The target is a PEP-CTERM sorting domain-containing protein from unclassified Roseateles, possibly a single domain of it.

Target sequence: MRPLLLRTLLACLLAPGAALAQTTVTALLDGQPSLLGWEQGYESGAGSHIVTLSDSELEYLSADYALAIDLFSDGLIRLYDNSETGSMVGSTLSLDFAGLGTAITGIALHDISQLGAGTVSATLLSPSSVSISFGALSFTSDAFPSFELQLSLAPVPEPASAALLAAGLAGLLARRRRQARGGRA

Starting minibinder: MSEEEEKELKEKIKRKYKKIMEGAVEAFAPEIDPHTPEGREKFRELLMRGVENPKQKKEMEDLLDAFLDSL

Predicted starting complex, target first:
């Protein structure tokens, strides 16, 4: 097999695990995009804009910097009190995901253990969008308290060529490791 | 949240804030000179608009000053 073909096949083999790669998000806070997006520049006033979803970076800050929104490729959503007041102003957040590579099938509260008072609700709007609504919240701590929601994502089918390469590589590796049968774990 | 997770979050927030500051300087640098005391004060007013919590305000002003000094 030529080196180029092998590199191409290996890239295809790795692709199934990157279903959320190059996912972008558009967010509205209380229907106002200008309150979530500082990346647009100051003169536009136009709100949240398209951001690239990243596990290593924060996606949004509210215009007063009090609300931080962190989004993860596994569907975890974290909302933080960045004002360190132990409270959060009531809001409705809508998130629209593009390029997820799969459908959103639901959204649920995940970890609300830091909430002392207030309620959070969440609704699936479409296979690519959700709404999170809450009244005024109080937390049990003022040290960057947060609450979490979890998206349910439909399974991504494994490509047949990736499955064949994975099985072949696993077989080859298992054969090589069997030199000391039962002695190496 | 663990202390390590809180530290990582604070670093993410600082990186995001710096991106916002960079965007503001790029948008207004032709009209507002960030290298003069007047320009620095104008950027402070622009970027600190809406910040009401005094502790958060001080932390963000310190970050802004460090950012402007780096220009």
């Amino acid at each position: 097999m030529r080196p180029l073909l092998l590199r191409t096949l290996l890239a295809c083999l790795l692709a199934p695990g990157a279903a959320l790669a190059q996912t972008t998000v558009t967010a509205l806070l209380d229907g106002q995009p200008s309150l979530l997006g500082w990346e647009q520049g100051y003169e536009s006033g136009a709100g949240s804009h398209i951001v690239t979803l990243s596990d290593s970076e924060l996606e949004y800050l509210s215009a007063d910097y009090a609300l931080a929104i962190d989004l993860f490729s596994d569907g975890l959503i974290r909302l933080y009190d960045n004002s360190e007041t132990g409270s959060m102003v009531g809001s409705t957040l809508s998130l629209d995901f593009a390029g997820l590579g799969t459908a959103i099938t639901g959204i649920a509260l995940h970890d609300i253990s830091q909430l002392g008072a207030g309620t959070v609700s969440a609704t699936l709007l479409s296979p690519s969008s959700v709404s999170i609504s809450f009244g005024a919240l109080s937390f049990t701590s003022d040290a960057f308290p947060s609450f979490e929601l979890q998206l349910s994502l439909a399974p991504v089918p494994e490509p047949a060529s990736a499955a064949l390469l994975a099985a072949g590589l696993a077989g080859l590796l298992a054969r090589r490791r069997r030199q000391a049968r039962g002695g190496r774990a | 949240m663990s202390e390590e997770e809180e530290k990582e979050l604070k670093e993410k927030i600082k990186r995001k804030y710096k991106k916002i500051m960079e965007g503001a300087v790029e948008a207004f640098a032709p009209e507002i000179d960030p290298h003069t005391p007047e320009g620095r004060e104008k950027f402070r007013e622009l970027l600190m608009r809406g910040v009401e919590n005094p502790k958060q305000k001080k932390e963000m002003e310190d970050l802004l000053d460090a950012f402007l000094d780096s220009l």

All structures here are modeled, and every effect on binding is a prediction drawn from them, not a measurement.

Trial 1. When R15L + L47W is introduced, the predicted complex is about as tight as before. Binder Leu15 gives up the arginine's salt bridge to target Glu57 and hydrogen bond to the Ser56 backbone. Binder Trp47 trades a backbone hydrogen bond with target Tyr65 for contact with Leu35. A new salt bridge from binder Lys19 to Glu57 may offset the losses. The starting design remains the parent sequence.

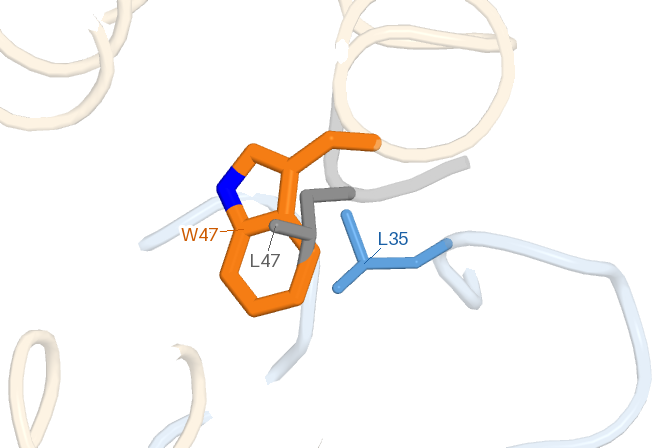
L47W near target Leu35, with the old binder laid onto the new pose, the old side chain gray, the new one orange and the target blue. Here and below, any dashes link polar atoms that lie close in one sampled model; some don't hold up in repeat predictions, and the text doesn't count them.

Trial 2. The K10A + F28M variant loses predicted affinity. In the binder's first helix, Ala10 no longer reaches target Phe144 as the long lysine does, and Met28 lies against target Tyr42 instead of Glu43. Either change could be responsible, and neither is kept.

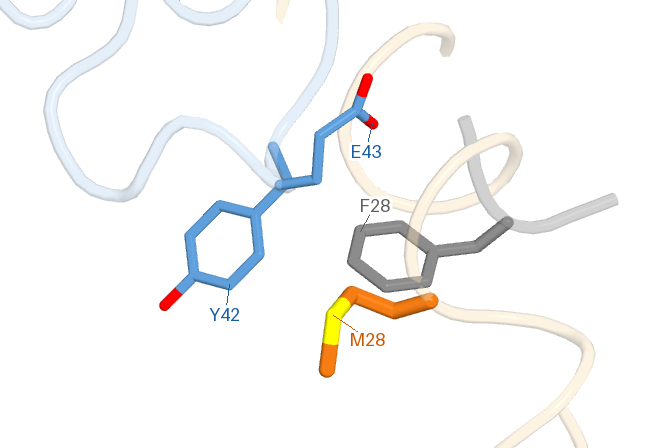
F28M with target Tyr42 and Glu43.

Trial 3. With R15V + K55L, the binder is expected to hold the target less avidly. Two salt bridges disappear, from binder Arg15 to target Glu57 and from binder Lys55, in the third helix, to target Glu84. Neither hydrophobic replacement finds a stable partner. Removing two positive charges from an acidic surface plausibly explains the decline, and the pair is dropped.

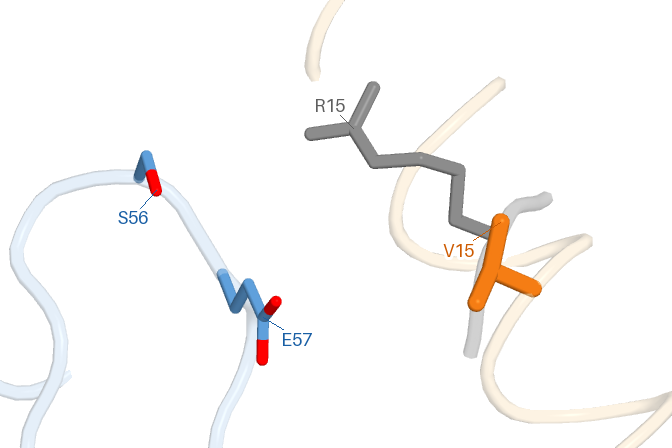
R15V with target Ser56 and Glu57.

Trial 4. For F28Y + L46F, computed affinity is similar to that of the parent sequence, which stays. Binder Tyr28 leaves target Glu43 and only grazes Tyr42, while Phe46, in the second helix, loses the leucine's contact with Tyr42. The salt bridge between binder Lys16 and target Glu39 also lapses, with no evident net cost.

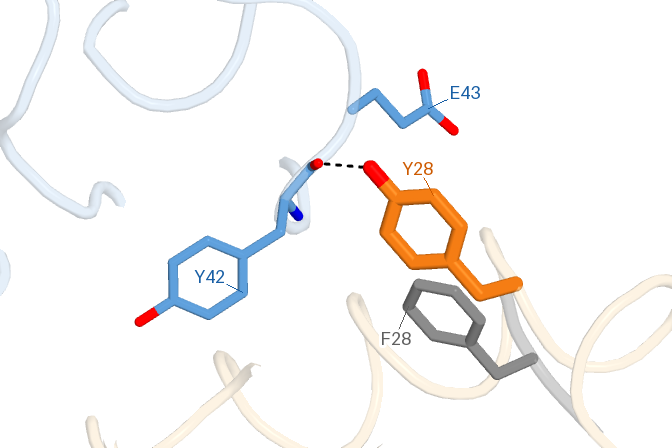
F28Y with target Tyr42 and Glu43.

Trial 5. In terms of predicted binding, P30K is neither a gain nor a loss, and it is not kept. Neither proline nor lysine at this binder position engages the target steadily. Binder Lys16 again parts from target Glu39, suggesting that this salt bridge contributes little.

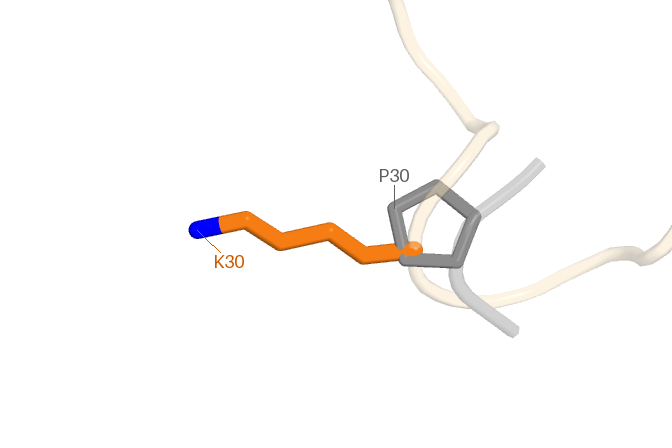
P30K, with no target residue close enough to draw.

Trial 6. When L46V is introduced, the modeled complex is about as stable as before. The shorter binder side chain falls away from target Tyr42, and the Lys16 bridge to target Glu39 is again absent. Both contacts seem dispensable, and the parent sequence is unchanged.

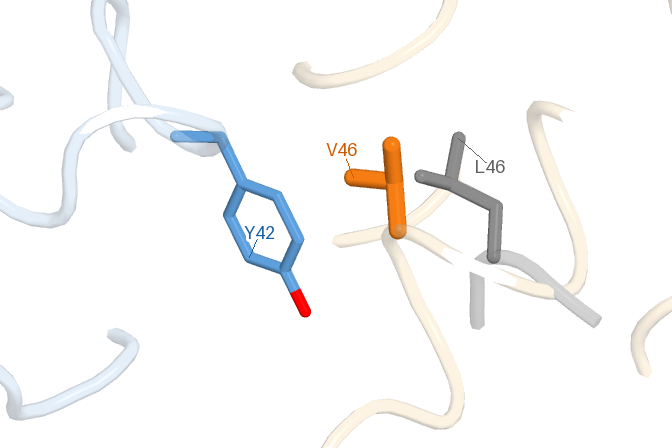
L46V with target Tyr42.

Trial 7. The I13F + K16L variant gains predicted affinity and becomes the parent sequence. In the binder's first helix, Phe13 keeps the isoleucine's contacts with target Asn82 and Phe144 and adds Leu58 and Ala68. Binder Leu16 gives up the Glu39 salt bridge and a hydrogen bond to the target's Glu59 backbone, but sits among target Leu36, Leu58 and Leu61.

Elsewhere, binder Lys19, Ile20 and Leu47 pick up target Leu36, Leu35 and Trp38, respectively, while binder Glu6 leaves Phe144. A fuller hydrophobic interface, with no charge to bury among the target's leucines, probably accounts for the gain, though neither substitution can be credited alone.

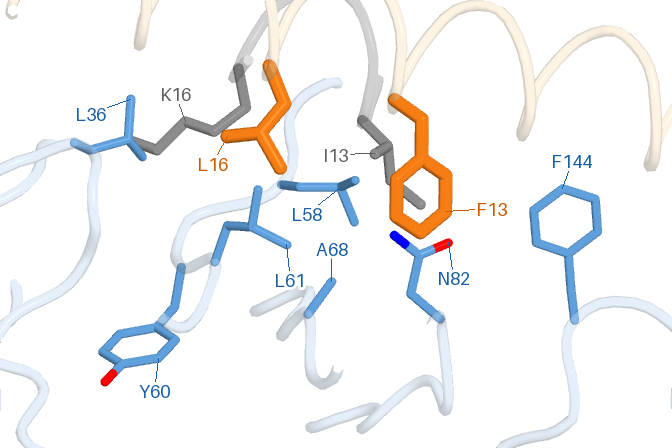
I13F + K16L with target Leu36, Leu58, Leu61, Ala68, Asn82 and Phe144.

Trial 8. With V51I, the binder is predicted to grip the target more avidly, and the substitution is carried forward. This residue, in the loop after the binder's second helix, rests against target Tyr65 both before and after. The extra carbon may fit the ring more snugly, but the unchanged partner leaves that uncertain.

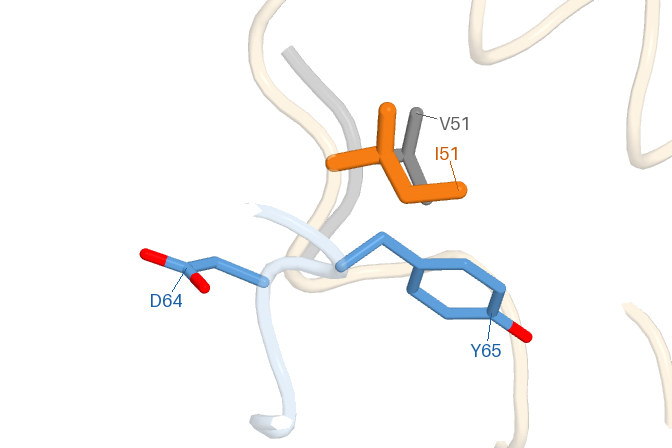
V51I with target Asp64 and Tyr65.

Trial 9. For F28H + G50F, computed affinity is far lower than that of the parent sequence, so the pair is rejected. Binder His28 hydrogen-bonds to target Glu43 but loses the phenylalanine's contact with Trp38. Binder Phe50 presses against target Trp38 and Ala63, where glycine only brushes Ala63 and Asp64.

Binder Asn53 and Gln56 gain hydrogen bonds to target Asn82, but binder Leu47 loses its backbone bond to Tyr65, and Phe13 leaves target Tyr80. A bulky residue may distort the glycine loop, or the loss of hydrophobic contact at position 28 may be to blame.

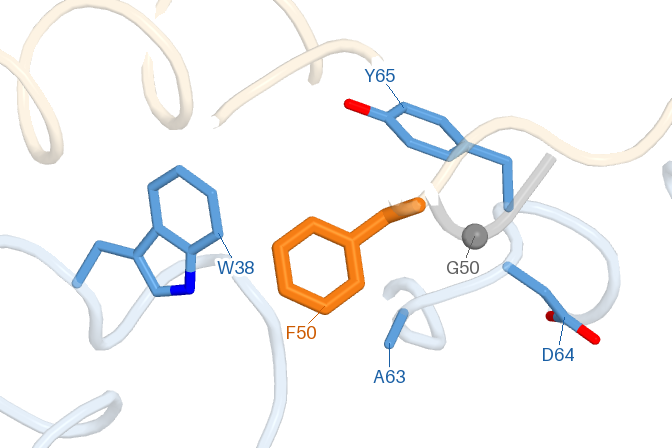
G50F with target Trp38, Ala63, Asp64 and Tyr65.

Trial 10. In terms of predicted binding, K12Y + I51Y is a large step backward and is discarded. In the parent sequence, binder Lys12 forms a salt bridge with target Asp70 and lies along Ser56 and Leu58, while Ile51 meets Tyr65. The variant cannot be placed reliably on the target, so its contacts cannot be interpreted.

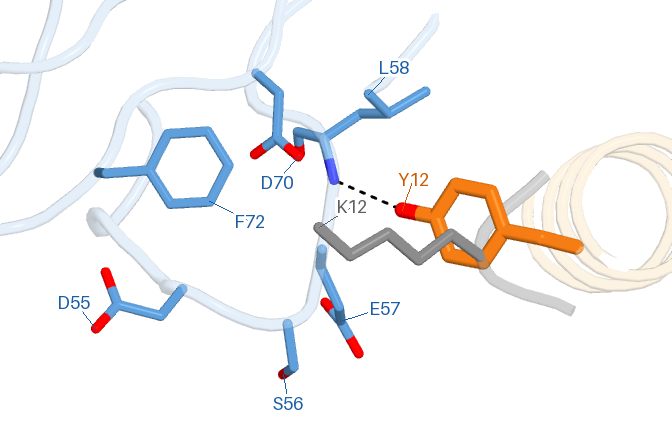
K12Y with target Ser56, Leu58 and Asp70.

Trial 11. When K12Q is introduced, the predicted complex is far weaker, again with no trustworthy binding arrangement. Glutamine is long and polar but uncharged, so the result suggests that pairing a positive charge with target Asp70 anchors the binder. Losing that charge could also suffice to explain trial 10. Lys12 stays.

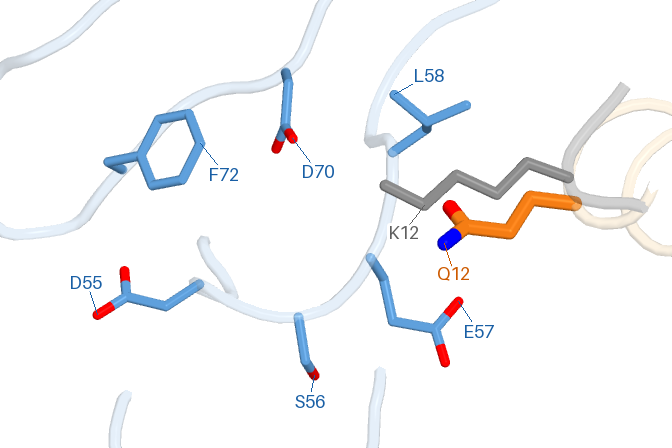
K12Q with target Ser56, Leu58 and Asp70.

Trial 12. The M1L variant roughly keeps its predicted affinity and is not adopted. Binder Met1 leans on target Phe144, whereas leucine only skims Ala143 and Phe144. Close contact at this end of the chain appears to matter little.

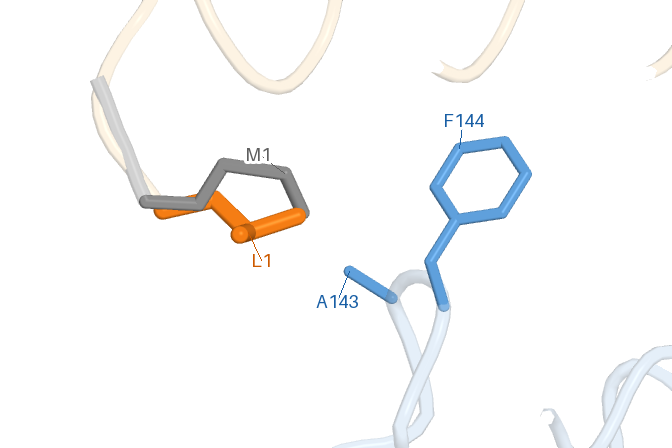
M1L with target Ala143 and Phe144.

Trial 13. With G50R + I51Y, the binder is expected to hold the target far less avidly, and both substitutions are dropped. Binder Arg50 contacts target Ala63 without forming a salt bridge, Tyr51 still meets target Tyr65, and binder Phe13 loses target Tyr80. These contacts hardly explain so large a decline. The loop may tolerate bulk poorly, although neither position is tested alone here.

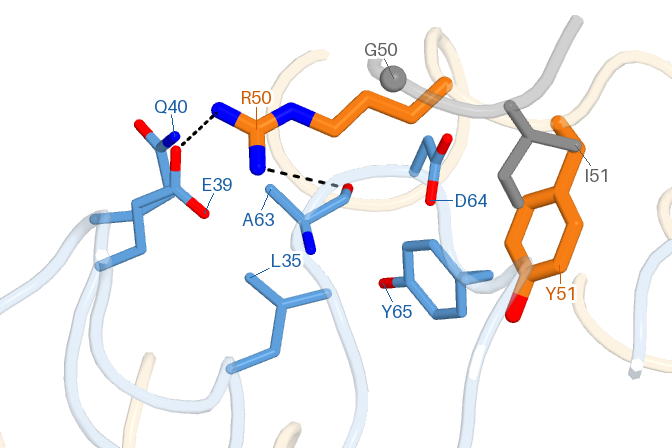
G50R + I51Y with target Ala63, Asp64 and Tyr65.

Trial 14. For L47Y, computed affinity is lower than that of the parent sequence, and leucine stays. Binder Tyr47 retains both the contact with target Trp38 and the backbone hydrogen bond to Tyr65, while binder Phe13 slips off target Tyr80. The local contacts do not explain the loss, and size alone is a doubtful cause, since Trp47 is tolerated in the different setting of trial 1.

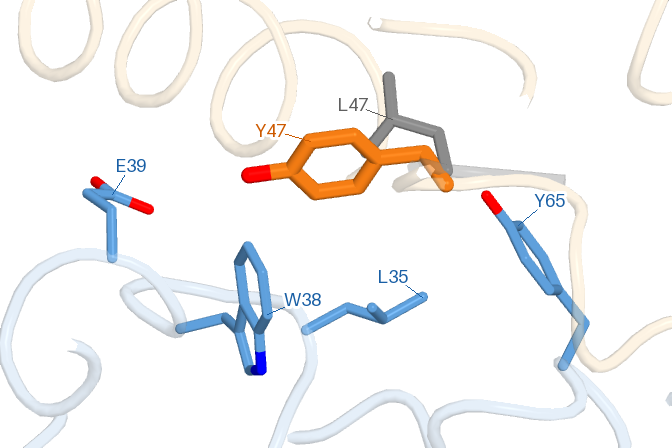
L47Y with target Leu35, Trp38, Glu39 and Tyr65.

Trial 15. In terms of predicted binding, F13Y is about level with the parent sequence and is not kept. Binder Tyr13 retains target Leu58, Ala68, Asn82 and Phe144 but not Tyr80. Either ring seems to suit this site, so losing Tyr80 is unlikely by itself to explain the earlier declines.

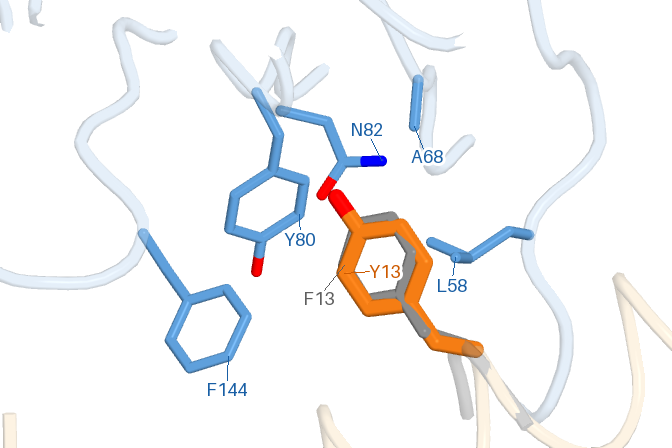
F13Y with target Leu58, Ala68, Tyr80, Asn82 and Phe144.

Trial 16. When L9M is introduced, the modeled complex is about equally tight. Binder Met9 lies against target Tyr80 and Phe144 just as leucine does, suggesting that either hydrophobic chain can cover these rings. Leucine is retained.

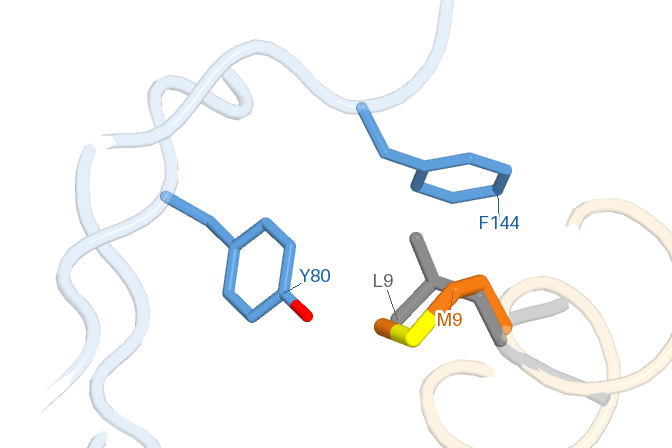
L9M with target Tyr80 and Phe144.

Trial 17. The A27F variant keeps about the same predicted affinity and is not adopted. Binder Ala27 is only at the fringe of target Trp38, while phenylalanine settles against Trp38 and Glu39. The added contact brings no clear benefit.

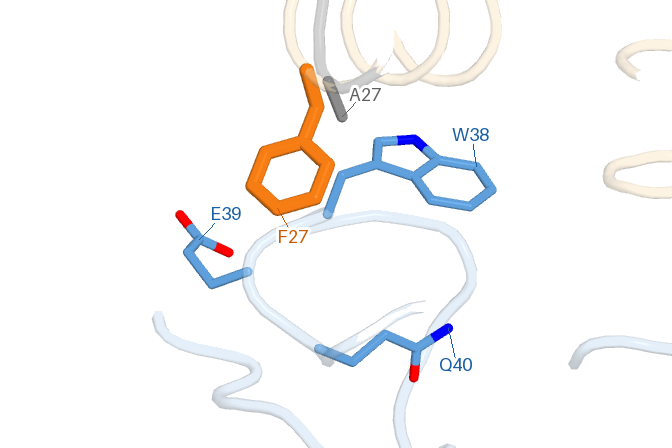
A27F with target Trp38, Glu39 and Gln40.

The best design overall carries I13F + K16L + V51I. It is predicted to bind far better than the starting design, and its interface is modeled with confidence.

Final sequence: MSEEEEKELKEKFKRLYKKIMEGAVEAFAPEIDPHTPEGREKFRELLMRGIENPKQKKEMEDLLDAFLDSL

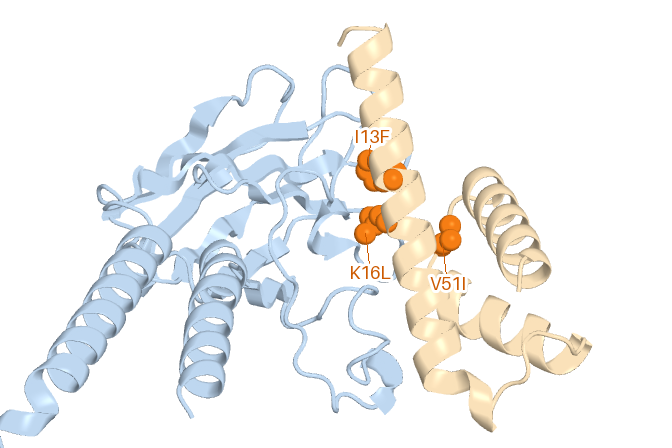
The final complex, with the target pale blue, the binder pale orange and the side chains that differ from the start as orange spheres.

For this target, the predictions favor a hydrophobic face on the binder's first helix, anchored by a positive charge. Binder Lys12, opposite target Asp70, is the clearest requirement. Beside it, the models favor an aromatic ring at position 13, against target Leu58, Ala68 and Phe144, together with leucine at 16 among target Leu36, Leu58 and Leu61. Leucine or methionine at 9 covers target Tyr80 and Phe144. Farther along the binder, isoleucine is preferred to valine at 51 against target Tyr65, and leucine to tyrosine at 47 against Trp38.

The predictions argue against neutralizing Lys12 and, less certainly because the evidence comes from paired substitutions, against putting large side chains at 50 and 51 or stripping the charges from both Arg15 and Lys55. Binder Lys10 and Phe28 are prudent to keep on similar evidence. The substitutions tried at binder positions 1, 27, 30 and 46 make little predicted difference, even where they add contact.